The target was a DUF86 domain-containing protein from Fretibacterium.

Target sequence (residues cited without a prefix): MVRAGAGMLLGDLYMSVENILRLFIEGVYKEKIPKDESWHKRLVDAGEEKGLLPPDIEPTLNGMRRFRHRLTHGYGIEMDEALLRENIPEAIRVYEKVETHIKSLFPELNEQL

Starting antibody Fv (heavy chain HC and light chain LC, each numbered sequentially): VH: EVQLVQSGAEVKKPGESLKISCKGSGYFLPDFPLHWVRQAPGQRLEWMGSIDDEEDKIAYNQKFKDRFVFSLDTSVSTAYLQISSLKAEDTAVYYCARGNDKRFYYWGQGTTVTVSS VL: DIQMTQSPSSVSASVGDRVTITCSASQGIGSSLNWYQQKPGKAPKLLIYHANRLYSGVPSRFSGSGSGTDFTLTISSLQPEDFATYYCQYQDEYTSTFGGGTKLEIK

Every structure here was predicted, and every binding outcome was inferred from those predictions rather than measured.

## Candidate 1: HC D31->L and HC Y105->W

HC D31 formed a salt bridge with R70 and a backbone hydrogen bond to R66, while HC Y105 hydrogen-bonded to E58 and rested against E58 and P59. With both mutations, computed binding went up, and this design became the incumbent.

HC W105 kept the tyrosine's contacts and also reached N62, whereas HC L31 only grazed R66 and R70, and HC N100 lost its hydrogen bond to E58. The larger ring may have outweighed the polar losses, but neither mutation was tested alone.

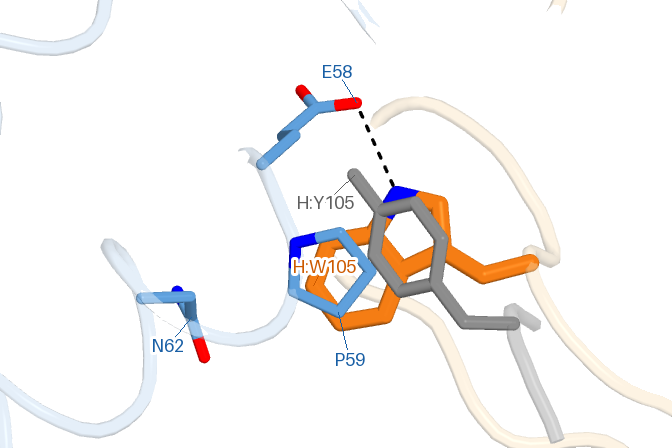
HC Y105->W beside E58, P59 and N62, with the old side chain in gray, the new one in orange and target residues in blue. Dashes in these pictures mark polar contacts in a single prediction; a bond that most other predictions lack is treated as absent in the text.

## Candidate 2: HC W105->R

Arginine replaced the tryptophan that lay across E58, P59 and N62. By the model, this candidate was far less likely to bind. The arginine could not be placed reliably. Although a positive charge near E58 looks attractive, a flexible chain probably could not replace the ring's broad packing surface.

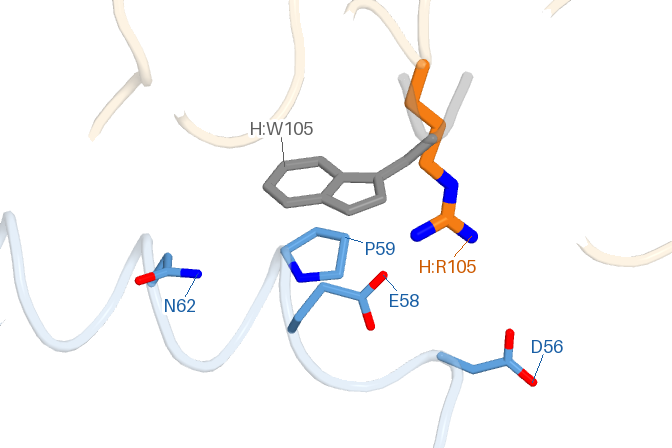
HC W105->R with target D56, E58, P59 and N62.

## Candidate 3: HC D53->P

HC D53 was paired with R70 in a salt bridge. The modelled interaction got weaker with proline, which made only marginal contact with R70, and LC Y55 came away from P55. Losing the charge pair was the likely cause, though proline may also have strained the loop.

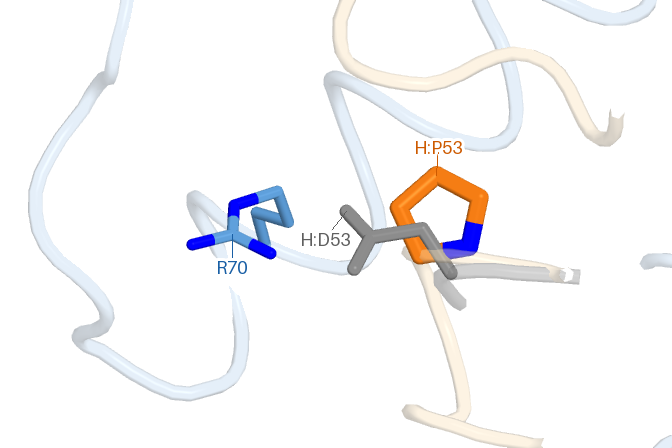
HC D53->P with target R70.

## Candidate 4: HC E54->W

HC E54 made salt bridges with R65 and R66 and leaned on R66 and H69. Computed binding fell sharply with tryptophan. No dependable pose emerged, but removing an acid from this basic patch plausibly cost more than an aromatic ring could return.

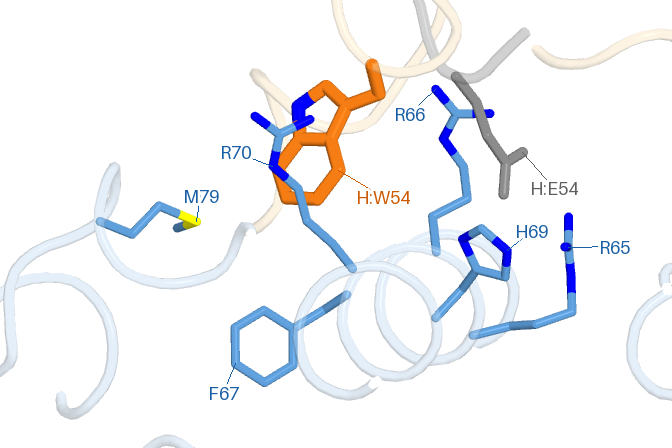
HC E54->W among target R65, R66, F67, H69, R70 and M79.

## Candidate 5: HC F28->L and HC D52->E

HC F28 nestled among L10, T60, G63, M64 and N87, with a backbone hydrogen bond to N87, and HC D52 formed a salt bridge with R66. The double mutant was expected to be a much weaker binder.

Its geometry was too uncertain to read. Leucine may have underfilled the phenylalanine's site, or the longer acid may have been misaligned with R66; the two effects could not be separated.

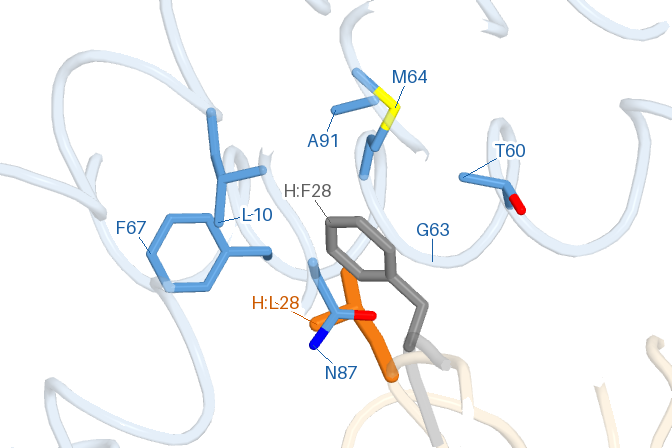
HC F28->L among target L10, T60, G63, M64, F67, N87 and A91.

## Candidate 6: HC P33->I

HC P33, in CDR-H1, sat against R66. Isoleucine was computed to be favorable and was carried forward. It touched the same arginine, while HC K102 lost its packing against D45, so the contacts did not explain the gain. A better fit along the arginine, or release of proline's backbone constraint, may have helped.

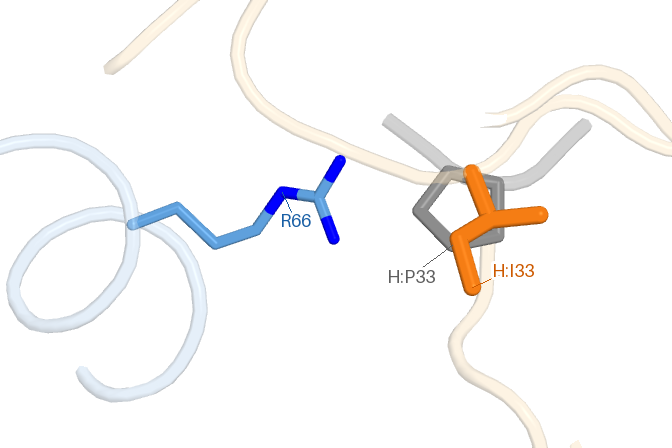
HC P33->I with target R66.

## Candidate 7: HC I33->Y and HC D101->Y

HC I33 contacted R66, and HC D101 formed a salt bridge with K41 while lying near the like-charged D45. Computed binding was essentially unchanged, so the incumbent stayed.

HC Y33 only brushed R66, but HC Y101 lay against K41 and D45 and hydrogen-bonded to D45. CDR-H1 also shifted, with HC L29 taking over contacts to N87 and HC P30 reaching M79. Gains and losses may have cancelled.

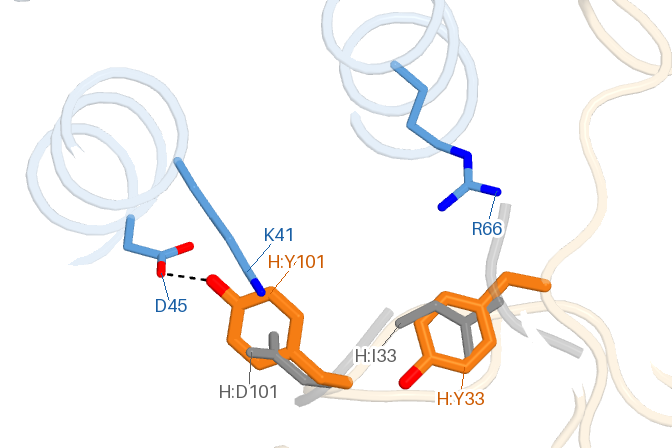
HC D101->Y and HC I33->Y with target K41, D45 and R66.

## Candidate 8: LC S32->Y

LC S32, in CDR-L1, had no consistent contact with the target. The tyrosine variant was about as likely to bind, by the model, and was not kept. Its ring just reached E49, probably too lightly to matter. Elsewhere, HC F28 gained contact with F67 and HC E54 left H69.

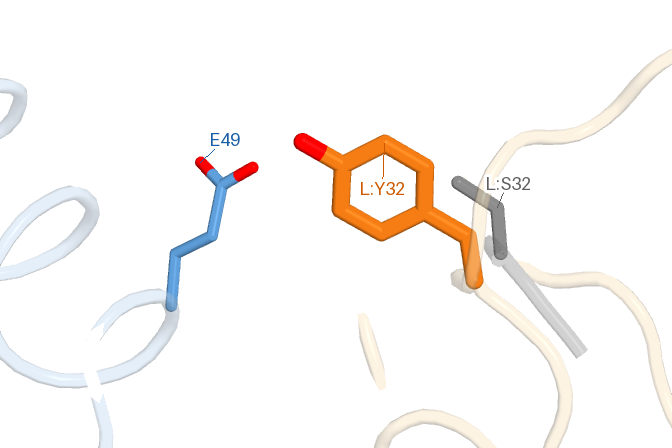
LC S32->Y with target E49.

## Candidate 9: HC W105->R

This mutation was now made with HC I33 present, again replacing a ring that covered E58, P59 and N62 and hydrogen-bonded to E58. The modelled interaction got much weaker.

The arginine merely skimmed D56 and did not pair with E58. The salt bridges from HC D101 to K41 and HC K102 to D45 disappeared, and HC D101 ended up near the like-charged E58. This suggested that the ring also helped hold CDR-H3 in register.

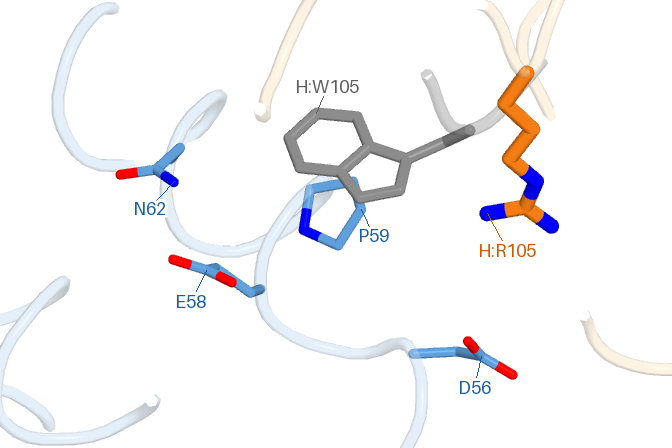
HC W105->R near target D56, E58, P59 and N62.

## Candidate 10: HC Y27->E

HC Y27 rested on N87 and E90. Glutamate left computed binding about level, and the incumbent was retained. HC E27 hardly touched N87, but HC F28 reached E90, HC L29 met N87, and HC N100 hydrogen-bonded to E58. These contacts may have compensated for the missing ring.

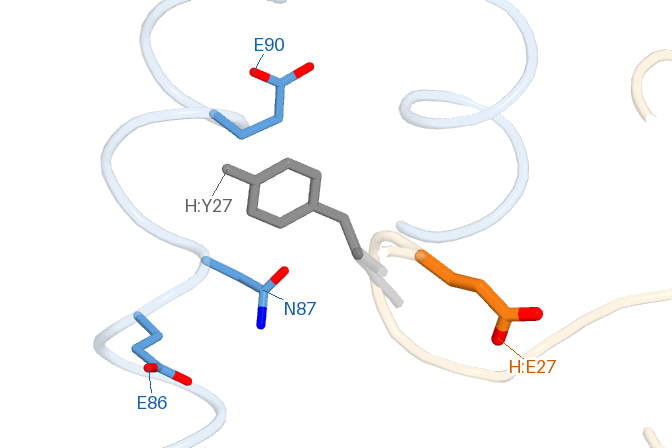
HC Y27->E with target E86, N87 and E90.

## Candidate 11: HC Y27->F and HC F32->Y

In the incumbent, HC Y27 lay against N87 and E90, and HC F32 made a backbone hydrogen bond to R66. Together, the mutations were computed to be unfavorable.

HC F27 kept only N87, while HC Y32 contacted P59 and hydrogen-bonded to its backbone. HC F28 lost its backbone hydrogen bond to N87, and HC D53 a salt bridge with R66. The rearrangement apparently cost more than it gained, though either mutation could have been responsible.

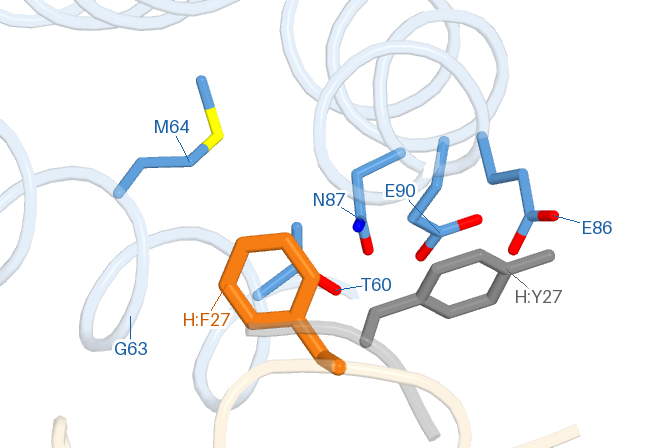
HC Y27->F with target T60, G63, M64, E86, N87 and E90.

## Candidate 12: HC N100->R

HC N100, in CDR-H3, made only glancing contact with N62. With arginine, the design was expected to be a far weaker binder. The prediction gave no trustworthy placement, so contacts offered no explanation. The asparagine may have been supporting the loop's shape.

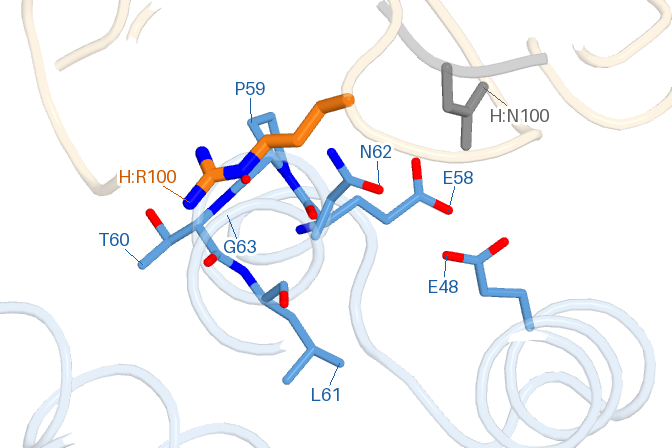
HC N100->R, overlaid on the incumbent's pose, with target E48 and E58 through G63.

## Candidate 13: HC W105->V

Valine took the place of the tryptophan spanning E58, P59 and N62. Computed binding dropped steeply.

HC V105 reached only P59, which HC Y106 no longer touched. HC N100 engaged E58 and N62, but HC D101 again approached the like-charged E58. Taken with the arginine results, this implied that the position needed a broad aromatic ring, with neither length nor hydrophobicity being enough.

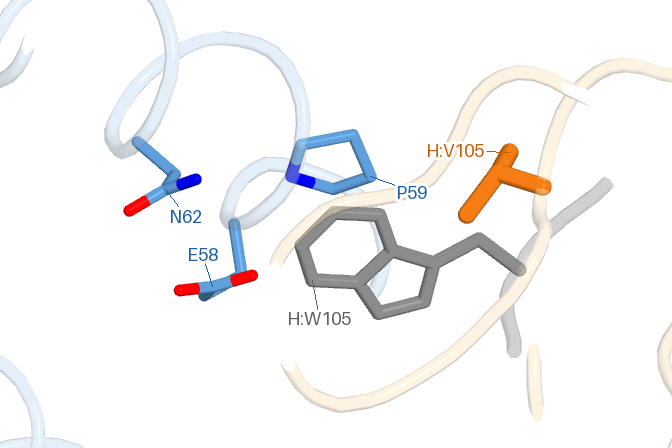
HC W105->V with target E58, P59 and N62.

## Candidate 14: HC N100->T

Threonine, a small polar residue, replaced the asparagine that grazed N62. The model made this candidate much less likely to bind, and its pose was unresolved. Since arginine had fared similarly, excess size alone was a poor explanation. Asparagine's particular shape or hydrogen bonding probably mattered to CDR-H3.

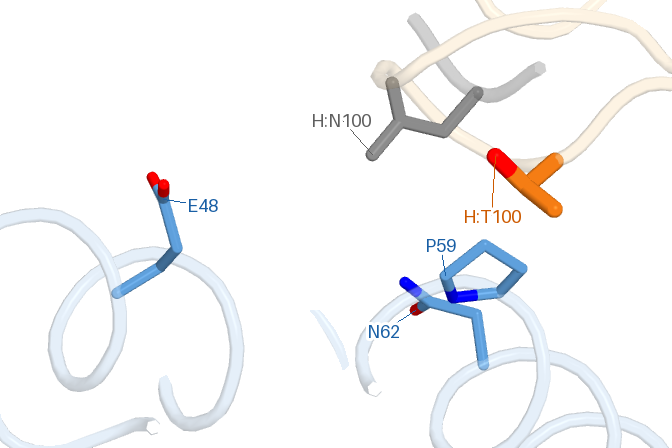
HC N100->T with target E48, P59 and N62.

## Candidate 15: HC F32->V and HC Y106->K

HC F32 contributed its backbone hydrogen bond to R66, and HC Y106 pressed against P59. The modelled interaction weakened. HC V32 scarcely met R66, and HC K106 found no lasting partner. Aromatic rings pack well on proline, so uncovering P59 was a plausible cost, although the valine could also have contributed.

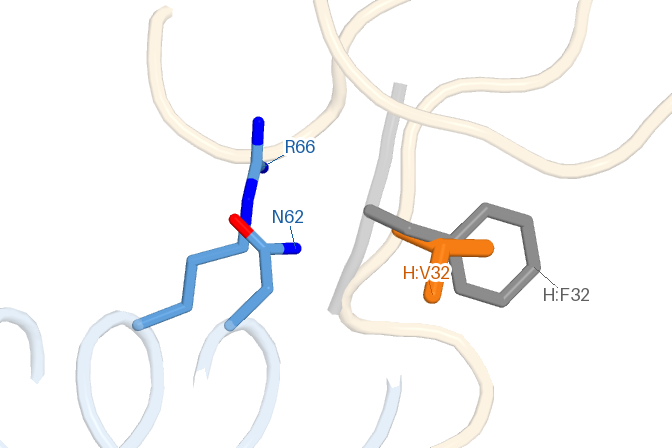
HC F32->V with target N62 and R66.

## Candidate 16: HC F32->L

HC F32, with its backbone hydrogen bond to R66, was this time mutated alone. The result was expected to be a much stronger binder and became the incumbent.

HC L32 settled against N62, while HC Y27 gained contact with F67 and L83 and a hydrogen bond to the E78 backbone. In exchange, HC Y27 left E90, HC F28 lost its backbone hydrogen bond to N87, and HC D53 lost its salt bridge with R66. The smaller leucine probably let CDR-H1 seat itself better, so much of the benefit may have arisen away from the mutation.

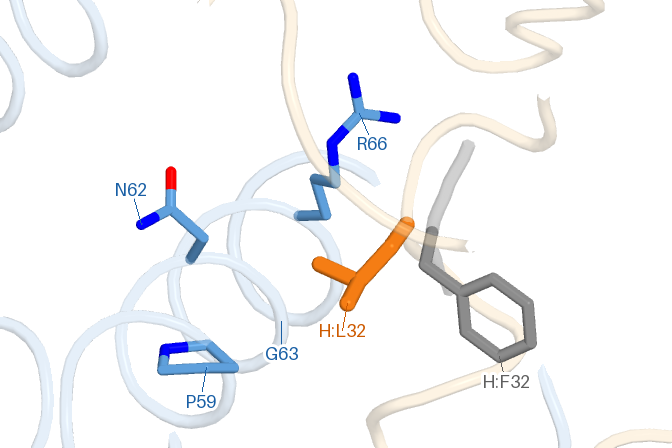
HC F32->L with target P59, N62, G63 and R66.

## Candidate 17: HC E54->F

HC E54 now formed a salt bridge with R65 and lay along R66 and H69. Phenylalanine was computed to be strongly unfavorable.

The ring rested on R66 and R70, leaving R65 without its partner. HC Y27 returned to E90 and gave up F67, E78 and L83, while HC L31 reached G63 and LC Y49 hydrogen-bonded to E58. As with tryptophan, an aromatic side chain seemed a poor substitute for the negative charge.

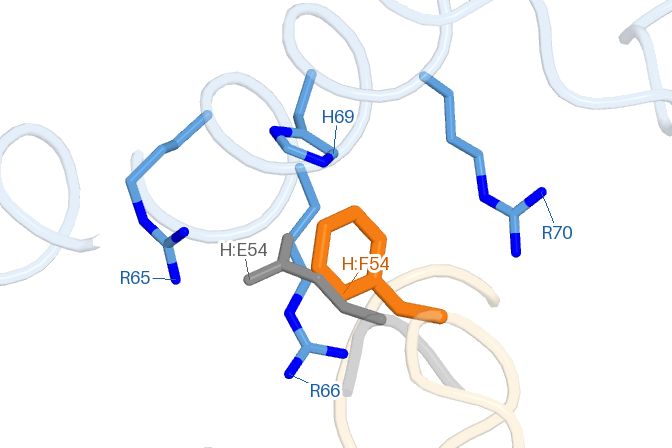
HC E54->F with target R65, R66, H69 and R70.

## The final design and what the target wants

The best design overall was candidate 16, carrying HC D31->L, HC F32->L, HC P33->I and HC Y105->W. It was expected to be a far stronger binder than the start, and its interface was predicted with confidence.

Final sequence: VH: EVQLVQSGAEVKKPGESLKISCKGSGYFLPLLILHWVRQAPGQRLEWMGSIDDEEDKIAYNQKFKDRFVFSLDTSVSTAYLQISSLKAEDTAVYYCARGNDKRFWYWGQGTTVTVSS VL: DIQMTQSPSSVSASVGDRVTITCSASQGIGSSLNWYQQKPGKAPKLLIYHANRLYSGVPSRFSGSGSGTDFTLTISSLQPEDFATYYCQYQDEYTSTFGGGTKLEIK

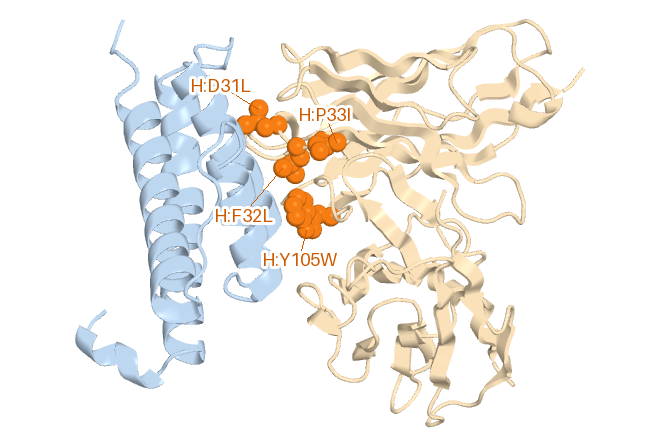
The final complex, with the target in pale blue, the binder in pale orange and side chains that differ from the start as orange spheres.

The predictions favored aromatic packing on the target's helices: HC F28 among L10, G63, M64 and F67, HC W105 across E58, P59 and N62, and HC Y106 on P59. The evidence was firmest for HC W105, as the other two were changed only in double mutants. In CDR-H1, they preferred aliphatic side chains at HC L32 and HC I33, with HC L31 lying on R66, F67 and R70. HC Y27 was replaceable earlier but was not retested once it reached E78 and L83.

The favored designs also matched the target's charges. HC D52, HC D53 and HC E54 faced R66, R70 and R65 respectively, while HC K102 paired with D45 and HC R103 with E48 and E58. The light chain added contacts around E48, E49, P55 and D56.

The predictions argued against swapping HC D53 for proline, HC E54 for an aromatic, or HC W105 for a small or positively charged residue. They also favored keeping HC N100, which hardly touched the target yet tolerated neither replacement tried.